Designing a minibinder against a Rhodococcus transcriptional regulator

This site on a transcriptional regulator from Rhodococcus mixes hydrophobic side chains with acidic loop residues and nearby arginines. The chemical problem is to cover such a surface when any charged group taken out of water needs a new partner.

Target sequence: MSADSDLPRHPLLGLDDVVHQKTRLAILTLLGDGIEVDFSFLRSTLGLTDGNLGRHLEILATAGYIAVRKSYNGRRVLSWVRITESGRLALAAEANALRALLHPFTAPLTPGGEQHPD

Starting minibinder, 92 residues: EEEEEEEEEEEEVRRQIEQFKRIIRRILRKAKEAAKEGNKELLRSHLSRMRLFSRFFYRFLREYYSEDEADEIFERFEREFKRDVEELKRAL

All structures and binding effects here are computed, not measured. Each mutant is made from the best design so far and compared with it, and its substitutions are carried forward only where stated.

1. Is complex formation with the target favoured or disfavoured by H46E? Prediction: Disfavoured. H46, in the binder's second helix, only grazes target D33. Glutamate puts a negative charge beside that aspartate, so repulsion is the likely cost.

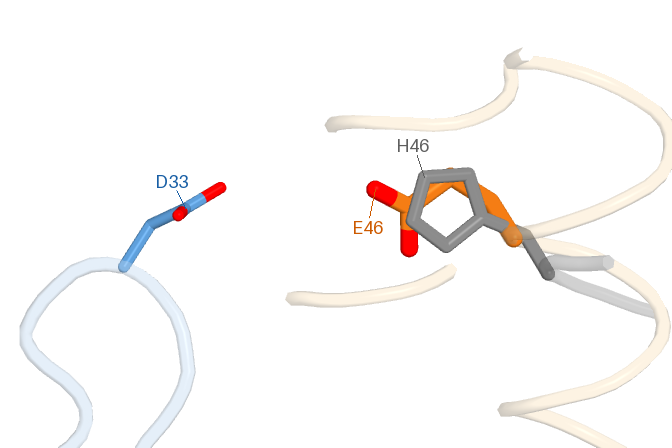
H46E near target D33, with the old side chain gray, the new one orange and the target residue blue. Here and below, any dashes link polar atoms that lie close in one sampled model; the discussion ignores those that don't recur across predictions.

2. Which word fits the binding of Q19R, stronger or weaker? Prediction: Much weaker. Q19, in the binder's first helix, rests against target V37, F41 and W80 and hydrogen-bonds to both the backbone and side chain of target D38. The mutant has no reliably modelled pose. Arginine may be too long for this snug spot, despite the acid nearby.

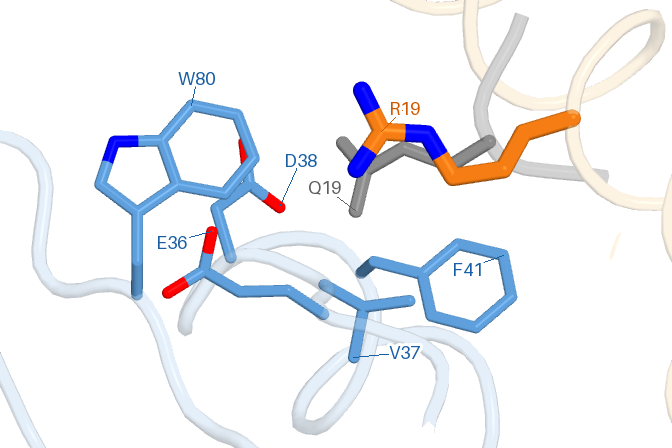
Q19R with target V37, D38, F41 and W80.

3. Is a colleague right to think that R26A/R59E binds more poorly? Prediction: No, binding is comparable. In helix 1, binder R26 hydrogen-bonds to the backbone of target D33 and lies against D33 and I35, which alanine scarcely reaches. In helix 2, R59E removes a glancing contact with target T45. Neither arginine appears essential in this design.

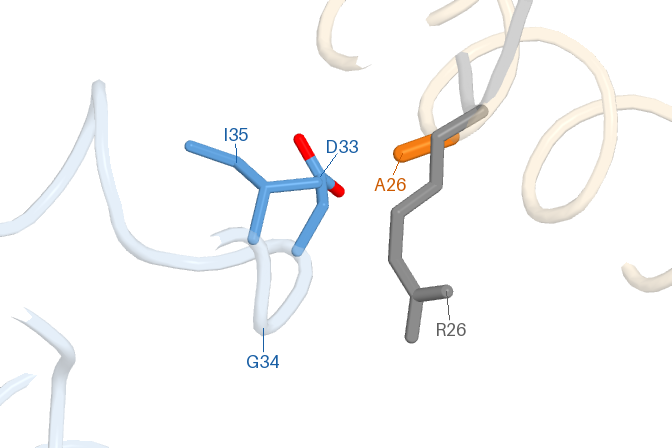
R26A with target D33, G34 and I35.

4. Does E8W bind less well than the best design so far? Prediction: Yes, far less well. Binder E8, in helix 1, forms a salt bridge with target R75. Tryptophan instead meets target N73 and L78, and the pose shifts. Salt bridges from binder E12 to target R76 and from binder R15 to target D38 also disappear, suggesting that the new packing cannot repay the lost charge pairing.

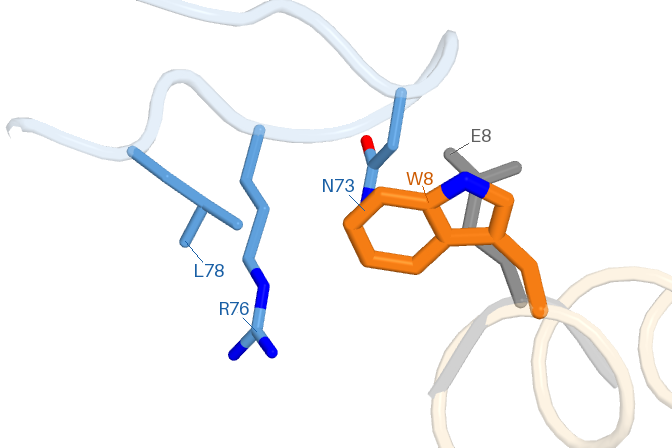
E8W with target N73, R76 and L78, the old binder laid onto the new pose.

5. Does E8P/F20I favour or disfavour complex formation? Prediction: It strongly disfavours it. Beforehand, binder E8 pairs with target R75 and binder F20 sits against target F41; afterwards, no dependable pose emerges. Proline removes the charge and may distort helix 1, while isoleucine removes an aromatic ring. Either could be responsible.

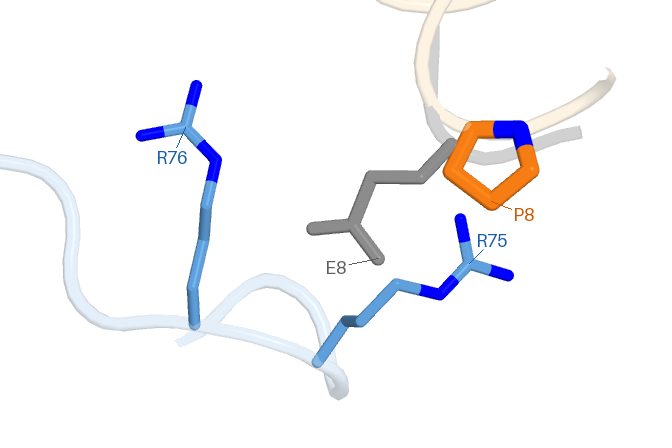
E8P with target R75 and R76.

6. Is binding stronger or weaker with Q16L/F20T? Prediction: Weaker. Both binder positions face target F41 from helix 1. L16 keeps that contact and adds target S40, but T20 hardly reaches the ring. Binder E12 also trades target R76 for R43 as its salt-bridge partner. Poorer cover of target F41 is a plausible cause, though neither substitution is tested alone.

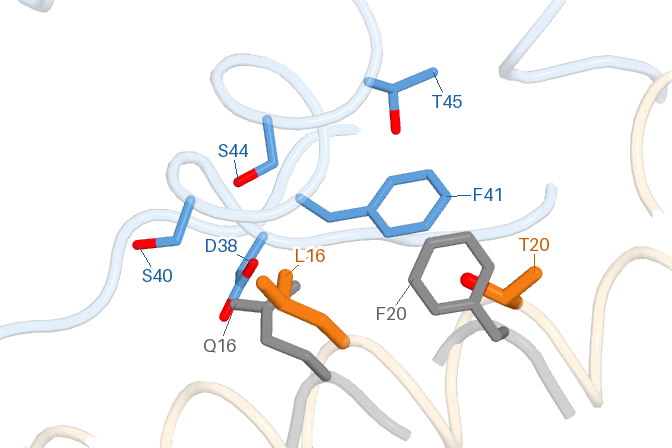
Q16L/F20T with target S40, F41 and S44.

7. Is it true, as a colleague thinks, that R15F/F53L binds more poorly? Prediction: Yes, it does. Binder R15, in helix 1, pairs with target D38 and lies along target L78 and W80. Phenylalanine keeps only the W80 contact, and binder Q19 loses its bond to the target D38 backbone. In helix 2, binder L53 still meets target L30, so the contacts point tentatively to position 15.

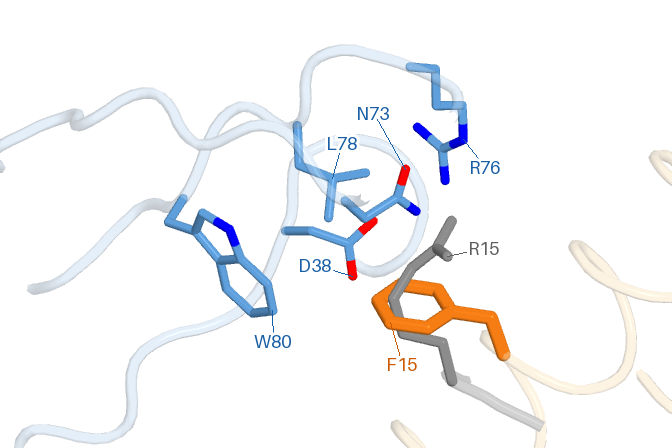
R15F with target D38, L78 and W80.

8. Does F56N bind the target less well? Prediction: Yes, far less well. Binder F56, in helix 2, presses on target T45, whereas the smaller, polar asparagine finds no lasting contact. The pose moves, separating binder Q16 from target F41 and binder Q19 from target W80. The ring probably helps to hold the wider interface in place.

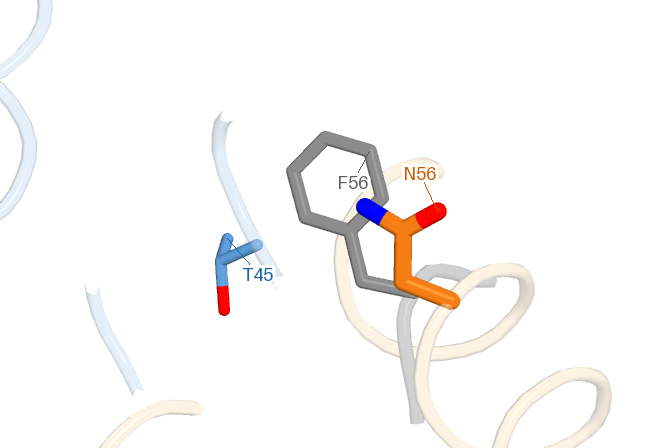
F56N with target T45.

9. Is complex formation favoured or disfavoured by F20D/R26E? Prediction: Strongly disfavoured. In a shifted pose, binder D20 still touches target F41, but offers a carboxylate to a hydrophobic ring. Binder E26 stays against target I35 and loses the arginine's contacts with target D33. Both new acids seem ill suited to a surface that is already acidic, even though binder K30 gains a salt bridge to target D33.

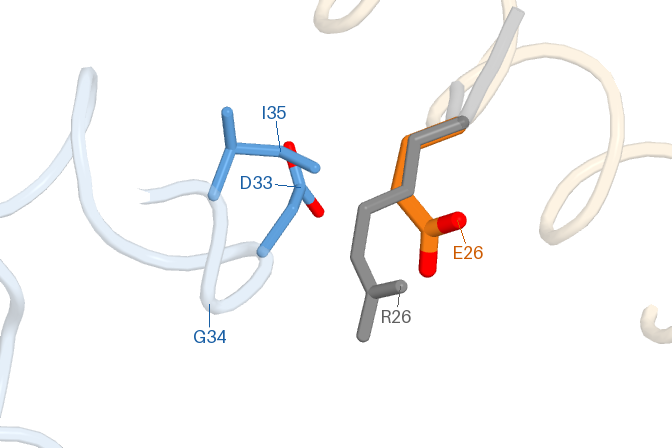
R26E with target D33, G34 and I35.

10. Stronger or weaker: which describes the binding of K89H? Prediction: Neither; about equal. Binder position 89, in helix 3, has no persistent target contact as lysine or histidine. Binder Q16 picks up contacts with target S40 and the F41 backbone, without evident benefit.

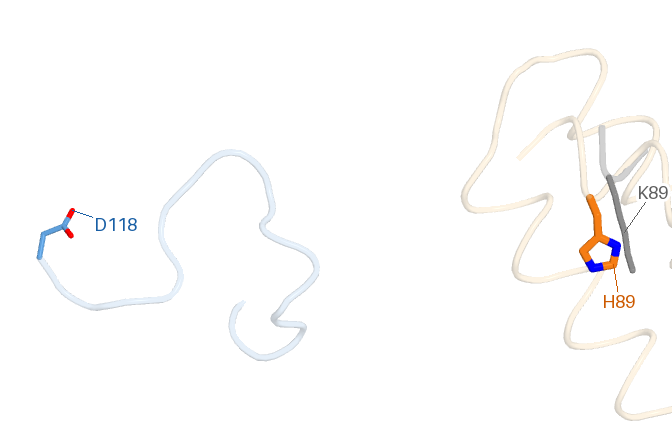
K89H with target D118.

11. A colleague suspects that Y64N binds more poorly; is that so? Prediction: No, it binds more strongly, and Y64N is carried forward. Neither residue at this helix 2 position steadily touches the target. Elsewhere, binder Q16 gains a hydrogen bond to target S44, binder I27 settles against target D33 and binder K30 forms a salt bridge with it, while binder I23 leaves target V37. The effect appears indirect, and the contacts do not show how it arises.

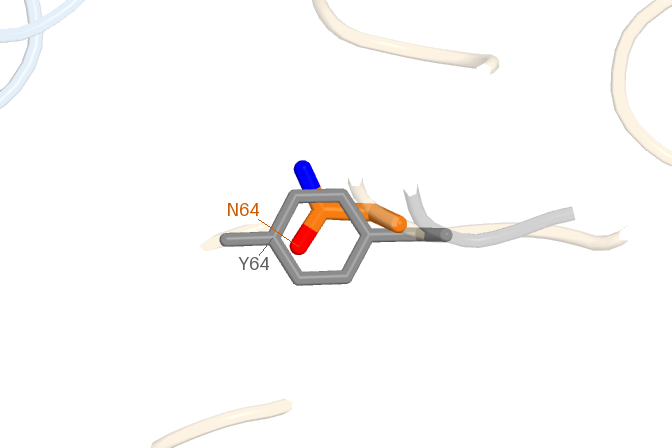
Y64N, with no target residue close enough to draw.

12. Does R15K/F53L bind less well than the best design so far? Prediction: Yes, less well. Lysine preserves the salt bridge to target D38 and the contact with W80, but not that with L78. Binder L53 still meets target L30, while binder I27 and K30 let go of target D33. Charge alone may not replace arginine, but F53L is shared with mutant 7 and could explain both results.

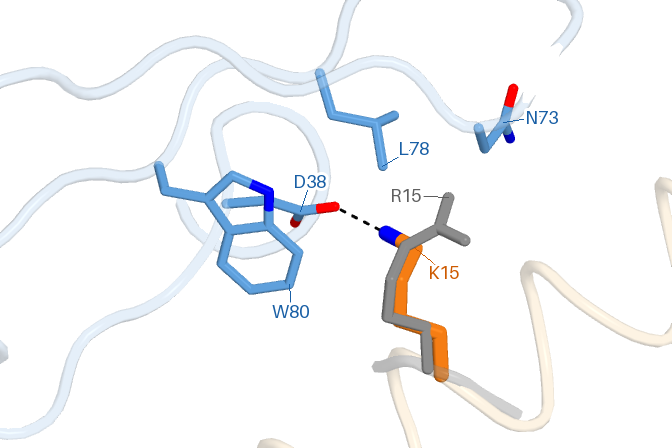
R15K with target D38, L78 and W80.

13. Does I27L/R49Q favour or disfavour the complex? Prediction: It strongly disfavours it. Binder I27, in helix 1, leans on target D33. Binder R49, in helix 2, forms a salt bridge with that aspartate and a hydrogen bond to the backbone of target T29. Neither replacement holds a target contact, which suggests that the grip around this acidic loop matters, without showing which substitution costs more.

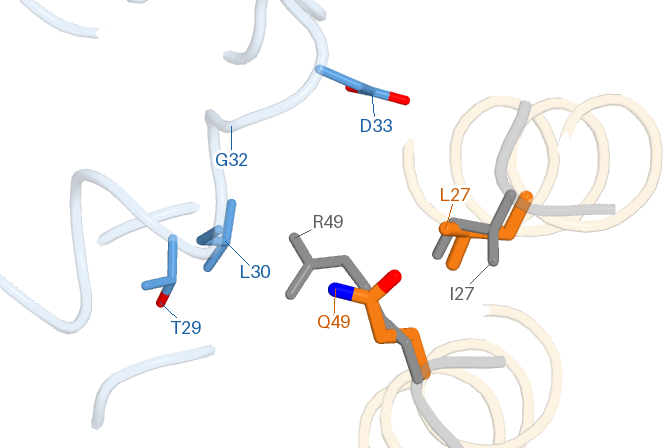
I27L/R49Q with target T29, L30, G32 and D33.

14. Does Q19V/R49K make binding stronger or weaker? Prediction: Much weaker. The complex cannot be placed with confidence, so the new contacts are unknown. Valine's side chain cannot reproduce the hydrogen bonds from binder Q19 to target D38. Lysine keeps the charge of binder R49 but may span target T29 and D33 less well.

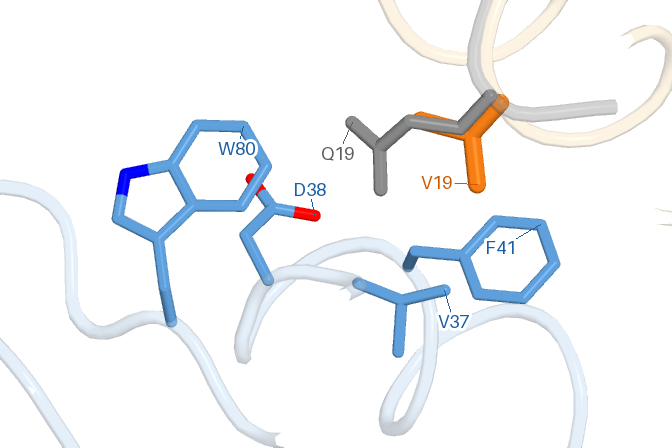
Q19V with target V37, D38, F41 and W80.

15. Would a colleague be right to expect poorer binding from E12F/R15Q? Prediction: Yes, far poorer. In helix 1, binder E12's hydrogen bond to target S40 gives way to simple packing. Binder Q15 only brushes target D38, L78 and W80, losing arginine's salt bridge and close fit. This is consistent with a need for R15, although the bulky F12 may contribute.

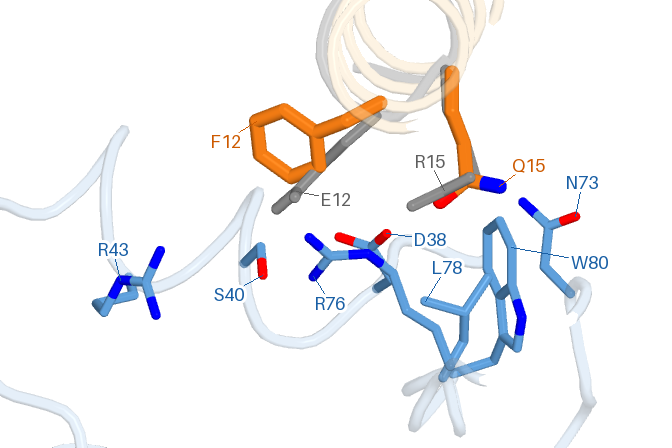
E12F/R15Q with target D38, S40, L78 and W80.

16. Does F20L/R26Y bind the target less well? Prediction: Yes, far less well. Binder L20 still meets target F41, and binder Y26 retains the bond to the target D33 backbone and the contact with I35, so local contacts explain little. Elsewhere, binder R15, Q16 and I27 lose their contacts with target W80, S44 and D33 respectively, perhaps because the new shapes seat helix 1 less closely.

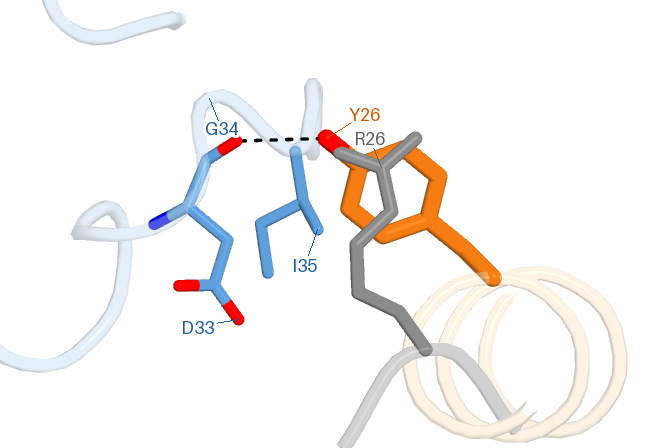
R26Y with target D33, G34 and I35.

17. Is complex formation favoured or disfavoured by E7R/E12S? Prediction: Favoured, and both helix 1 substitutions are carried forward. Binder position 7 has no regular target contact before or after, and binder S12 only skims target S40, to which glutamate was hydrogen-bonded. New packing appears from binder E4, R49 and F56 onto target R75, D33 and L30 respectively. Less negative charge may suit the site's acids, but neither substitution can be credited alone.

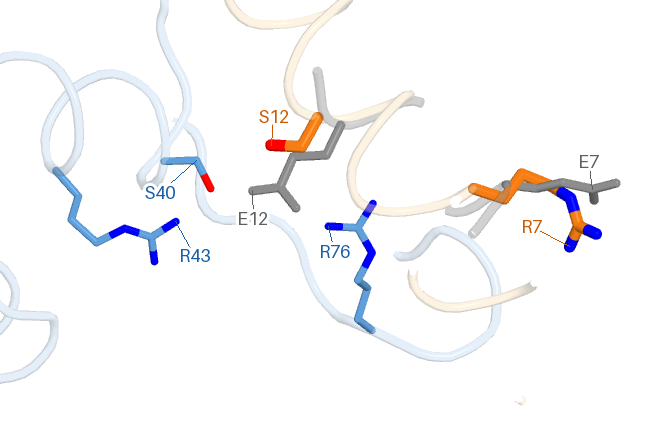
E7R/E12S with target S40, R43 and R76.

18. Which word fits the binding of E4D/Q19Y, stronger or weaker? Prediction: Much weaker. Binder E4, early in helix 1, pairs with target R75, and binder Q19 hydrogen-bonds to target D38. The mutant yields no trustworthy pose. Tyrosine probably cannot match glutamine's fit, and the shorter aspartate may also struggle to reach its partner.

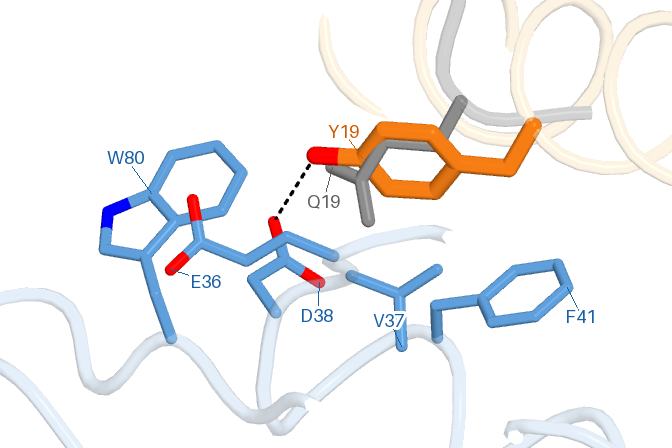
Q19Y with target V37, D38, F41 and W80.

19. Does R44T bind more poorly, as a colleague believes? Prediction: No, binding is comparable. Neither side chain at this helix 2 position maintains contact with the target. Binder E4 loses its packing and salt bridge with target R75, which suggests that this pairing is dispensable.

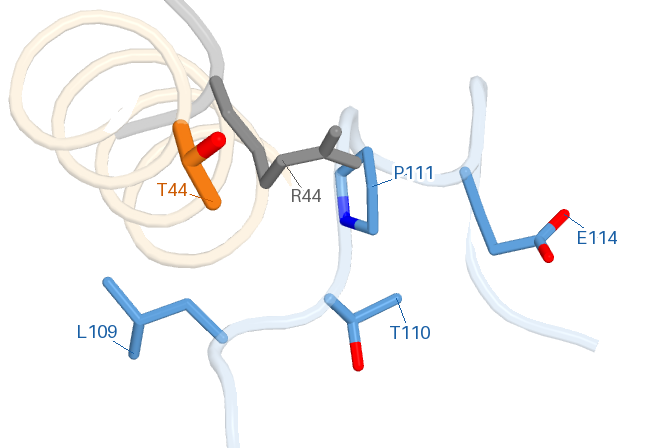
R44T with target L109, T110, P111 and E114.

The best design overall carries E7R/E12S/Y64N. It has a confidently modelled interface and is predicted to bind far better than the starting design.

Final sequence: EEEEEEREEEESVRRQIEQFKRIIRRILRKAKEAAKEGNKELLRSHLSRMRLFSRFFYRFLRENYSEDEADEIFERFEREFKRDVEELKRAL

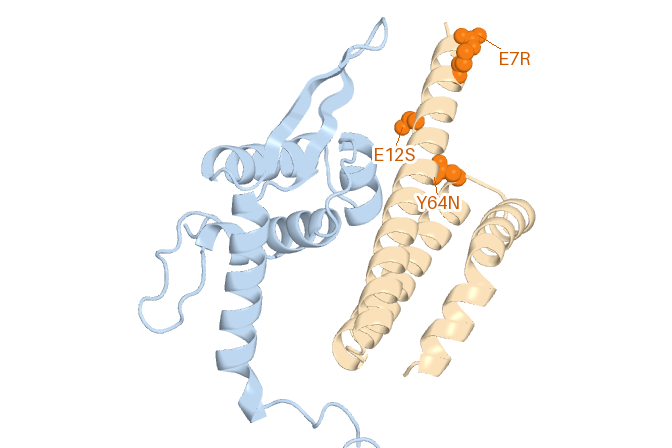
The final complex, with the target pale blue, the binder pale orange and side chains that differ from the start as orange spheres.

What does this target want from a binder? At the centre, the predictions favour glutamine at binder position 19, which hydrogen-bonds to target D38 while fitting against V37 and F41. Every mutant with arginine, valine or tyrosine there lacks a reliable pose, though only arginine is tested alone. They also favour hydrophobic cover: binder F20 and I23 on target F41, binder F53 on target L30, and binder F56 on target L30 and T45. Of these, F56 has the most direct support; F20 and F53 change only in double mutants, and I23 is never varied.

Around that core, the predictions favour positive side chains facing the target's acids: binder R15 at target D38, where it also lies along L78 and W80, and binder R49 and K30 at target D33. This preference rests on modelled contacts and double mutants. They argue against an acid beside target D33, small polar residues in place of the interface phenylalanines, and tryptophan at binder position 8. The predicted gains come from outside the core, with asparagine at binder position 64 and with arginine at 7 together with serine at 12, while the central side chains stay as they are.